Scientist: The target is bacterial elongation factor Ts, possibly just one domain of it: MAAATSDDIKRLREETSCGVIDCKKALEEAKGDFNKAKEFLRKRGLEMAAKKSDRAVKEGRVETYIHTGNKIGVLVEVNCETDFVARNEDFCRFSREVAMHIAAMAPENVPALLQQLFVREPGKSIQDLLNELVAKIGENIVVSRFMRFKVGE

The starting design is an 80-residue minibinder: GAVEELKELLKYFSKGLKKASKAPKKFFEKMDRKFEKFYKIWLKLFDAGELTDEVMALGKKFQKHKKKHLKEKRKWELAQ

Folding the sequences together gives this model.
């Protein structure tokens, strides 16, 4: 049975954005298998997000993005449970990244957006990023709606 | 140019995915490098504000192929 190494824990933290304790447990559960530990953490994040998905979200922020050259602009509403989270640095960064991603990939609607691979890290979907954020913050978080304008459309 | 290079990479992705069974690890590593190359070229066009209809269409084709690649790679990795 292979033991978790500090190098594997460090790498897993970098790739999954999970804490040291969770990464160590995942490696132990996977008997030292890095890829299985990584998949375990992804599925756990999905399960944790699903547990919170019924919670009402009345707080949040409207985020904007104007792409260089001013031909493409986006508004997106991202919601959470409390105003504290609405002002949280991770929440705000997610909102900005989603707005920029919408400008780049022109999804048809929110379900399509969630299925797209993130332009700055195309190993993960927008849904994966959302699940990771929910797992980290502990509140339900929803991308509610967006508008994208492109000059001439 | 950059657009022509992206088009050539897309052709490679279509052909390459049929060859995975012969040397899986080396195949996936090579495909990862090709996807990374596409991604970096496309992002430069995006960051420069050169997001024409053609560049956006190429980005959406990347999405399709990359998603399929990731699915097959995860399947292979979990089977090891």
């Amino acid at each position: 049975m292979a033991a978790a190494t500090s190098d594997d824990i460090k790498r897993l933290r970098e790739e999954t954005s999970c804490g040291v304790i969770d990464c160590k447990k995942a490696l132990e559960e996977a008997k030292g298998d890095f890829n299985k530990a990584k998949e375990f953490l992804r599925k756990r994040g999905l399960e944790m997000a699903a547990k919170k998905s019924d919670r009402a979200v009345k707080e949040g922020r409207v985020e904007t993005y104007i792409h260089t050259g001013n031909k493409i602009g986006v508004l997106v509403e991202v919601n959470c449970e409390t105003d504290f989270v609405a002002r949280n640095e991770d929440f705000c960064r997610f909102s900005r990244e989603v707005a920029m991603h919408i400008a780049a990939m022109a999804p048809e609607n929110v379900p399509a957006l969630l299925q797209q691979l993130f332009v700055r890290e195309p190993g993960k979907s927008i849904q994966d990023l959302l699940n990771e954020l929910v797992a980290k913050i502990g509140e339900n978080i929803v991308v509610s709606r967006f508008m994208r304008f492109k000059v001439g459309e | 140019g950059a657009v022509e290079e992206l088009k050539e990479l897309l052709k490679y992705f279509s052909k390459g995915l049929k060859k995975a069974s012969k040397a899986p690890k080396k195949f996936f590593e090579k495909m990862d490098r090709k996807f990374e190359k596409f991604y970096k070229i496309w992002l430069k066009l995006f960051d420069a504000g050169e997001l024409t209809d053609e560049v956006m269409a190429l980005g959406k084709k990347f999405q399709k192929h990359k998603k399929k690649h990731l699915k097959e790679k995860r399947k292979w990795e979990l089977a090891q």

Where do they meet?

Colleague: The binder's second and third helices cover the target's helical Met100, Ala104 and Met105, nearby Ile72 and Lys150 on strands, and loops including His67 and Gln115 to Gly123. All structures and binding effects here are model predictions, and experiments might disagree.

Scientist: The first round makes the binder replacements Phe46Tyr and Leu78Arg. What do the old residues touch?

Colleague: Phe46, in helix 2, packs against the target's His67, Met100 and Ala104, and Leu78, in helix 3, against its Lys36 and Glu39. Computed binding goes down. Tyr46 trades packing on Met100 for a hydrogen bond to its backbone, while Arg78 finds no steady partner. Either loss of nonpolar contact could matter.

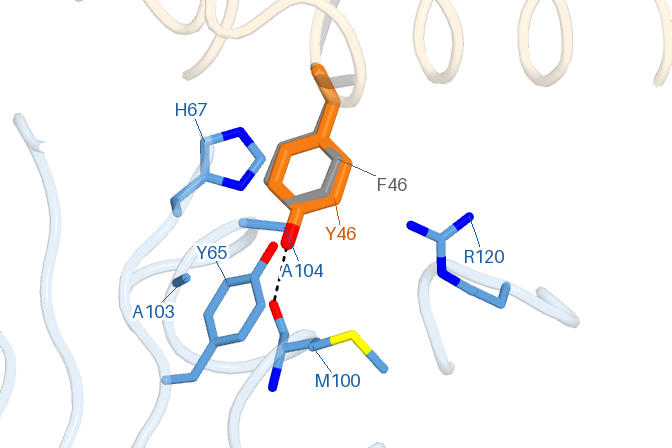
Phe46Tyr near the target's His67, Met100 and Ala104, with the old side chain gray, the new orange and target residues blue. Throughout, dashed lines are the polar contacts of just the one model drawn; only those that persist from model to model count as bonds in the text.

Scientist: What about Phe46Tyr with Leu43Ala, where helix 2 grazes the target's Val119 and Arg120?

Colleague: Against the running best, still the starting design, computed binding drops. Ala43 makes no lasting contact and Tyr46 repeats its trade, which suggests the hydroxyl poorly compensates for lost packing.

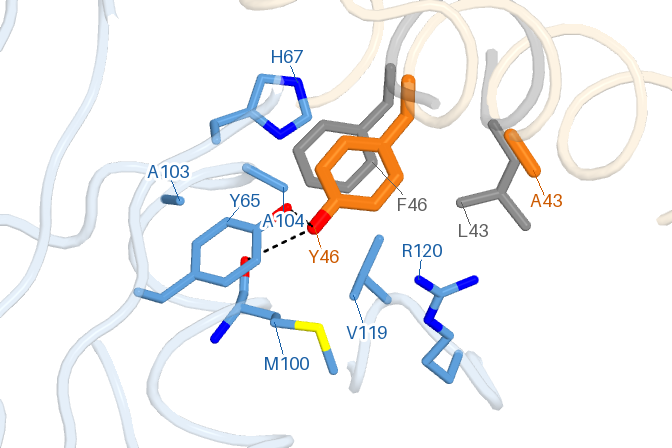
Phe46Tyr and Leu43Ala beside the target's Met100, Val119 and Arg120.

Scientist: Next come Lys66Asn and Glu77Leu, both in helix 3.

Colleague: Lys66 rests on the target's Leu117 and Pro122, and Glu77 on its Asn35. Computed binding holds steady, so neither is kept. Asn66 retains Leu117 and hydrogen-bonds to Pro122's backbone, while Leu77 adds Lys36. Gains and losses elsewhere may cancel.

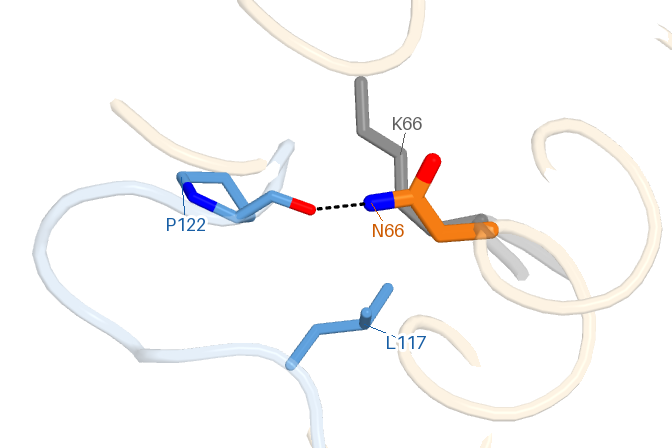
Lys66Asn with the target's Leu117 and Pro122.

Scientist: And Lys60His with Leu70Trp, on the same helix?

Colleague: Lys60 touches the target's Ala106 and hydrogen-bonds to its backbone, while Leu70 lies against its Leu117 and Gly123. The pair sends computed binding down. His60 moves over to Met105, and Trp70 loses Leu117 and only brushes the surface, perhaps being too bulky to settle there.

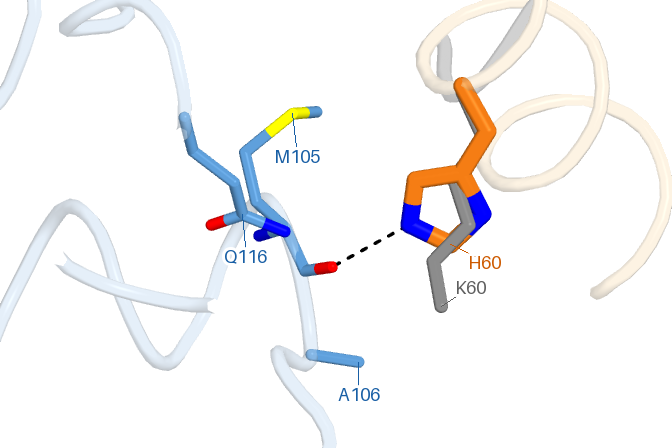
Lys60His near the target's Met105 and Ala106.

Scientist: Suppose the binder's tip takes Glu77Arg and Leu78Met, where it meets the target's Asn35, Lys36 and Glu39.

Colleague: Computed binding is essentially unchanged, and the running best stays. Arg77 still touches Asn35, and Met78 keeps Glu39. Position 77 seems tolerant, even of reversed charge.

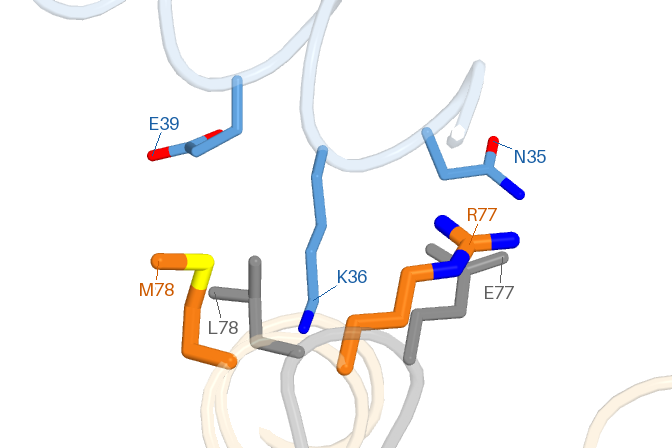
Glu77Arg and Leu78Met by the target's Asn35, Lys36 and Glu39.

Scientist: Now Phe46Tyr, over the target's Met100, comes with Lys60Ala, beside its Ala106.

Colleague: Down goes computed binding. Ala60 loses its hold on the target, and Tyr46 again gives up packing on Met100. Tyrosine is the common thread in three declines, though it never appears alone.

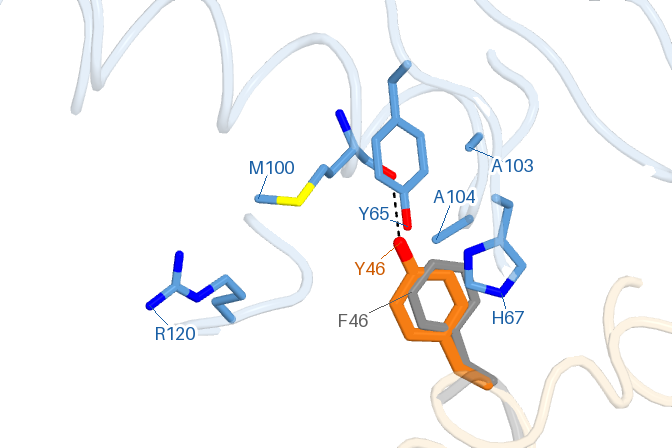
Phe46Tyr among the target's His67, Met100 and Ala104.

Scientist: What happens with Asp53Pro and Met56Leu, early in helix 3?

Colleague: Asp53 forms a salt bridge with the target's Lys150 but lies near its like-charged Glu153; Met56 also touches Lys150. Computed binding goes up, making this the running best. Pro53 only skims Lys150, while Leu56 nestles against the target's Met105 and Ala106. That nonpolar fit may help, as may removing the repulsion or placing rigid proline near a helix start.

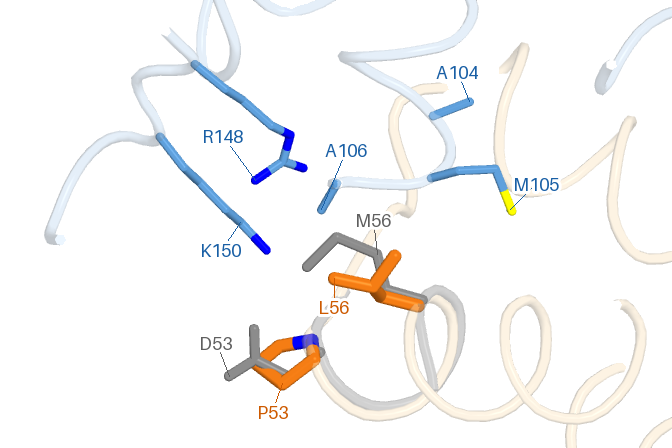
Asp53Pro and Met56Leu near the target's Met105, Ala106 and Lys150.

Scientist: On that design, how do Leu51Phe and Glu77Gln fare?

Colleague: Leu51, in the loop between helices 2 and 3, contacts the target's Ile72 and Ala104, and its backbone hydrogen-bonds to Lys150. Glu77 touches the target's Asn35. Computed binding falls sharply. Gln77 keeps its contact, and Phe51 keeps the packing but loses the hydrogen bond. The larger ring may displace the loop.

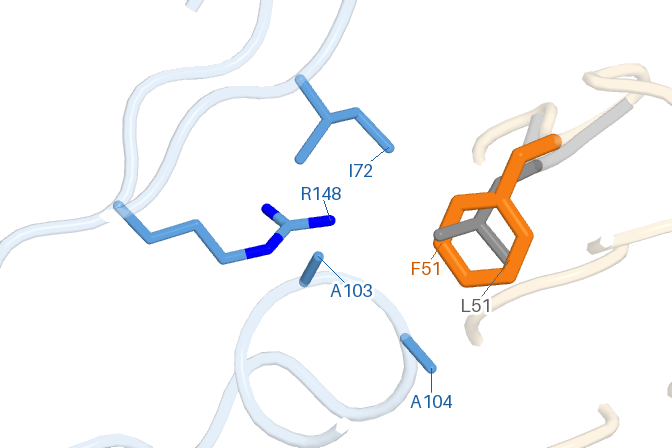
Leu51Phe against the target's Ile72 and Ala104.

Scientist: Then Phe46His and Asp47Asn?

Colleague: Phe46 covers the target's Met100 and Ala104, and neighboring Asp47 forms a salt bridge with its Arg120. Computed binding goes far down. No reliable pose emerges, so new contacts are unknown. Making the ring polar while neutralizing the acid may remove two anchors at once.

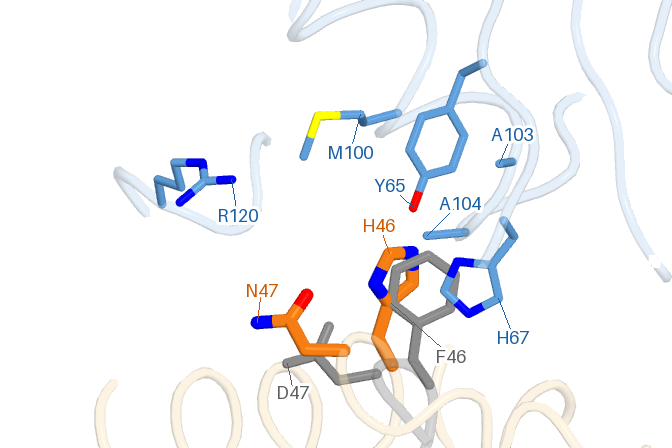
Phe46His and Asp47Asn with the target's His67, Met100 and Arg120.

Scientist: Consider Leu56Asn with Glu77Asp. The old residues touch the target's Met105 and Ala106, and its Asn35, respectively.

Colleague: There is a steep drop in computed binding. Asp77 still reaches Asn35, but Asn56 exchanges its packing for a hydrogen bond to the backbone of the target's Ala104. That patch probably prefers a hydrocarbon side chain.

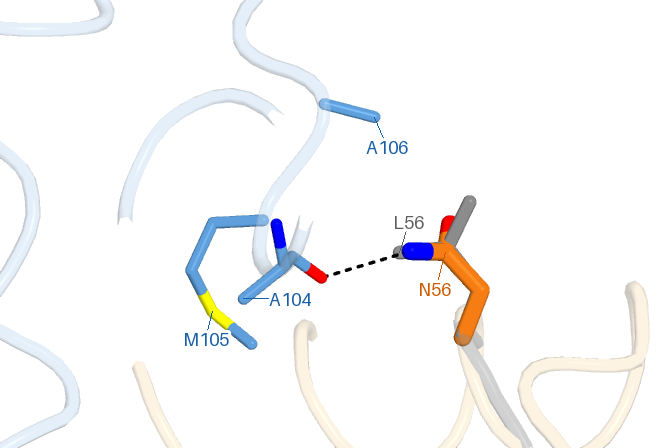
Leu56Asn beside the target's Ala104, Met105 and Ala106.

Scientist: What of Asp47Trp and Arg74Tyr?

Colleague: In the running best, Asp47 pairs with the target's Arg120, and Arg74, in helix 3, pairs with its Glu39 while sitting near its Arg42. Computed binding declines. Trp47 leans on Met100 and Tyr74 on Glu39, but the aromatic contacts apparently cannot replace two salt bridges.

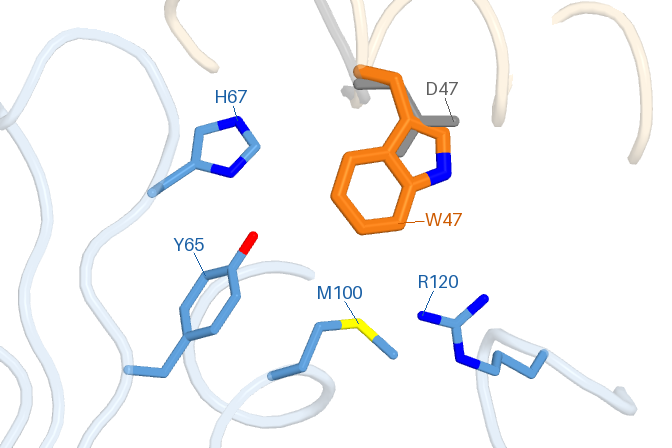
Asp47Trp near the target's Met100 and Arg120.

Scientist: Next are Tyr39Asn in helix 2 and Trp76Phe in helix 3.

Colleague: Tyr39 hydrogen-bonds to the backbone of the target's Val119 and Arg120 and packs against Arg120 and Pro122; Trp76 has no steady partner. Computed binding rises, and both join the running best. Asn39 keeps the Val119 bond and Pro122 contact, the binder's Leu43 now packs against Val119, and Phe76 makes no stable contact. A smaller polar residue may let this loop sit more snugly, though Phe76 could contribute indirectly.

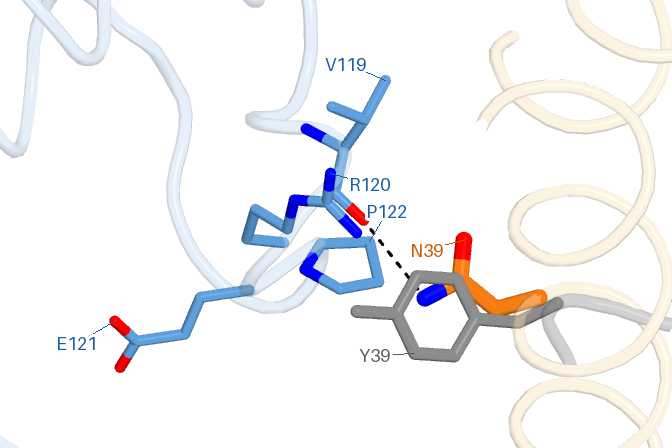
Tyr39Asn along the target's Val119, Arg120 and Pro122.

Scientist: How about Leu51Phe with Pro53Asp? Leu51 holds the target's Ile72, Ala104 and Lys150, and Pro53 skims that lysine.

Colleague: Computed binding goes down. Asp53 regains its salt bridge, yet Phe51 again lacks the backbone bond to Lys150. Both Phe51 designs suggest the loop suits leucine, although losing proline may also cost something.

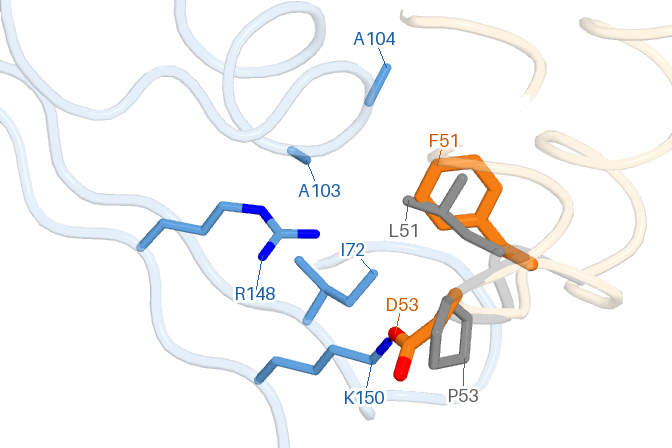
Leu51Phe and Pro53Asp with the target's Ile72, Ala104 and Lys150.

Scientist: And Asn39Tyr with Asp47Glu? Asn39 meets the target's Val119 and Pro122, and Asp47 its Arg120.

Colleague: The loss in computed binding is large. Glu47 preserves the salt bridge and Tyr39 recovers its earlier contacts, but the binder's Leu43 lets go of Val119. Two longer side chains might crowd the loop; the contacts alone don't explain so big a fall.

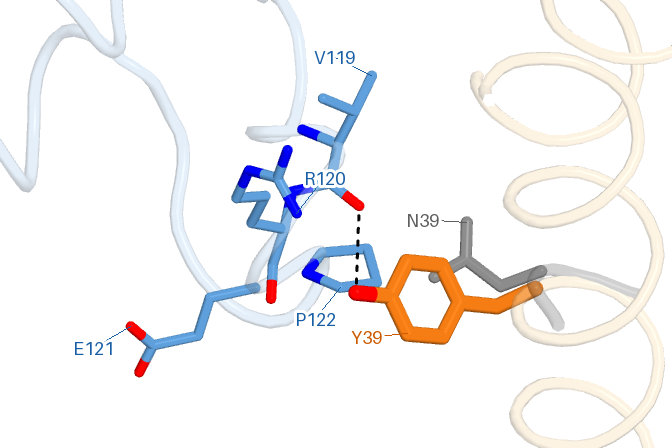
Asn39Tyr by the target's Val119, Arg120 and Pro122.

Scientist: Take Asn39Val and Gln63Tyr.

Colleague: Asn39 bonds to the backbone of the target's Val119. Gln63, midway along helix 3, bonds to that of its Leu117 and packs against Met105, Gln116 and Leu117. Computed binding plunges. Both bonds vanish, Tyr63 reaches the target's Asp128, and the binder shifts, pulling its Trp42 off Ala104 and Met105. The two amides may help fix its position.

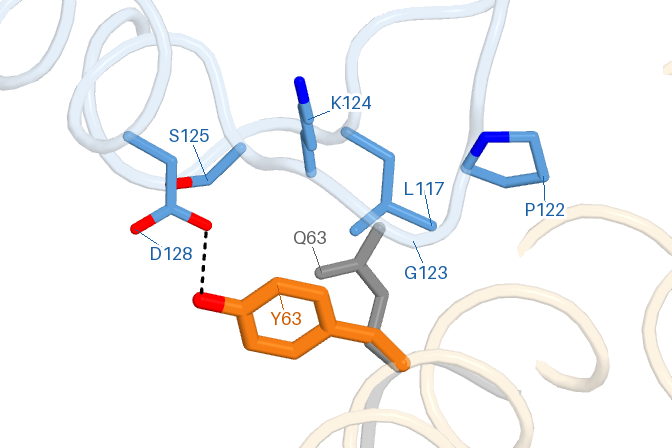
Gln63Tyr near the target's Leu117 and Asp128, with the old binder laid onto the new pose.

Scientist: What about Gln63Glu and Leu70Ser, two positions that contact the target's Leu117?

Colleague: Computed binding goes down heavily, and the pose is too uncertain to read contacts from. Glutamate lacks glutamine's hydrogen-bond donor, and serine offers little nonpolar surface, so either could loosen the grip on that loop.

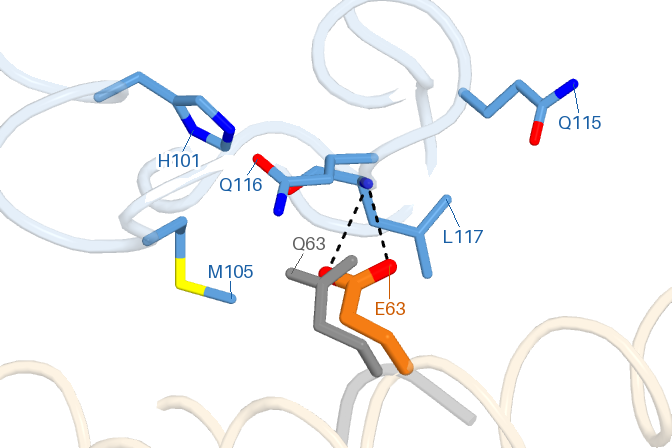
Gln63Glu with the target's Met105, Gln116 and Leu117.

Scientist: And Leu43Ile with Lys66Pro?

Colleague: Leu43 touches the target's Val119, and Lys66 its Leu117 and Pro122. Computed binding drops a long way. Ile43 retains its contact, but Pro66 loses Pro122 and the binder's Leu70 slips off Leu117. Proline in mid-helix breaks backbone hydrogen bonding and probably distorts helix 3.

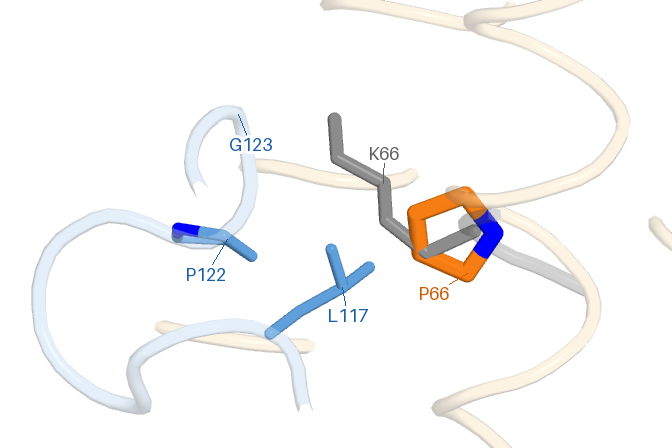
Lys66Pro beside the target's Leu117, Pro122 and Gly123.

Scientist: Which design is best overall?

Colleague: The one carrying Tyr39Asn, Asp53Pro, Met56Leu and Trp76Phe. Its predicted interface is confident, and its computed binding is far above the start's: GAVEELKELLKYFSKGLKKASKAPKKFFEKMDRKFEKFNKIWLKLFDAGELTPEVLALGKKFQKHKKKHLKEKRKFELAQ

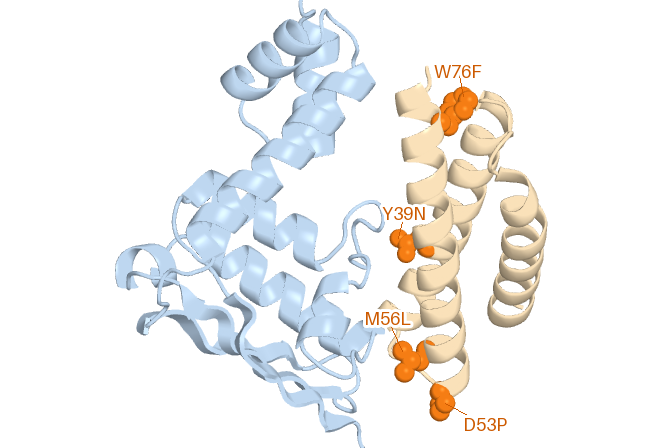
The final complex, target pale blue and binder pale orange, with side chains that differ from the start as orange spheres.

Scientist: So what does this target want?

Colleague: Replacements came in pairs, so individual preferences are inferences. The predictions favor nonpolar cover for the target's Ile72, Met100, Ala104 and Met105, supplied by the binder's Trp42, Phe46, Leu51 and Leu56. Along the target's loop, they favor the amides Asn39 and Gln63 bonding to backbone, Leu43 and Leu70 packing against Val119 and Leu117, and Asp47 pairing with Arg120. Proline suits binder position 53, and 77 looks permissive. They disfavor more polar side chains at binder positions 46 and 56, bulky rings at 51, 63 and 70, and proline in the middle of helix 3.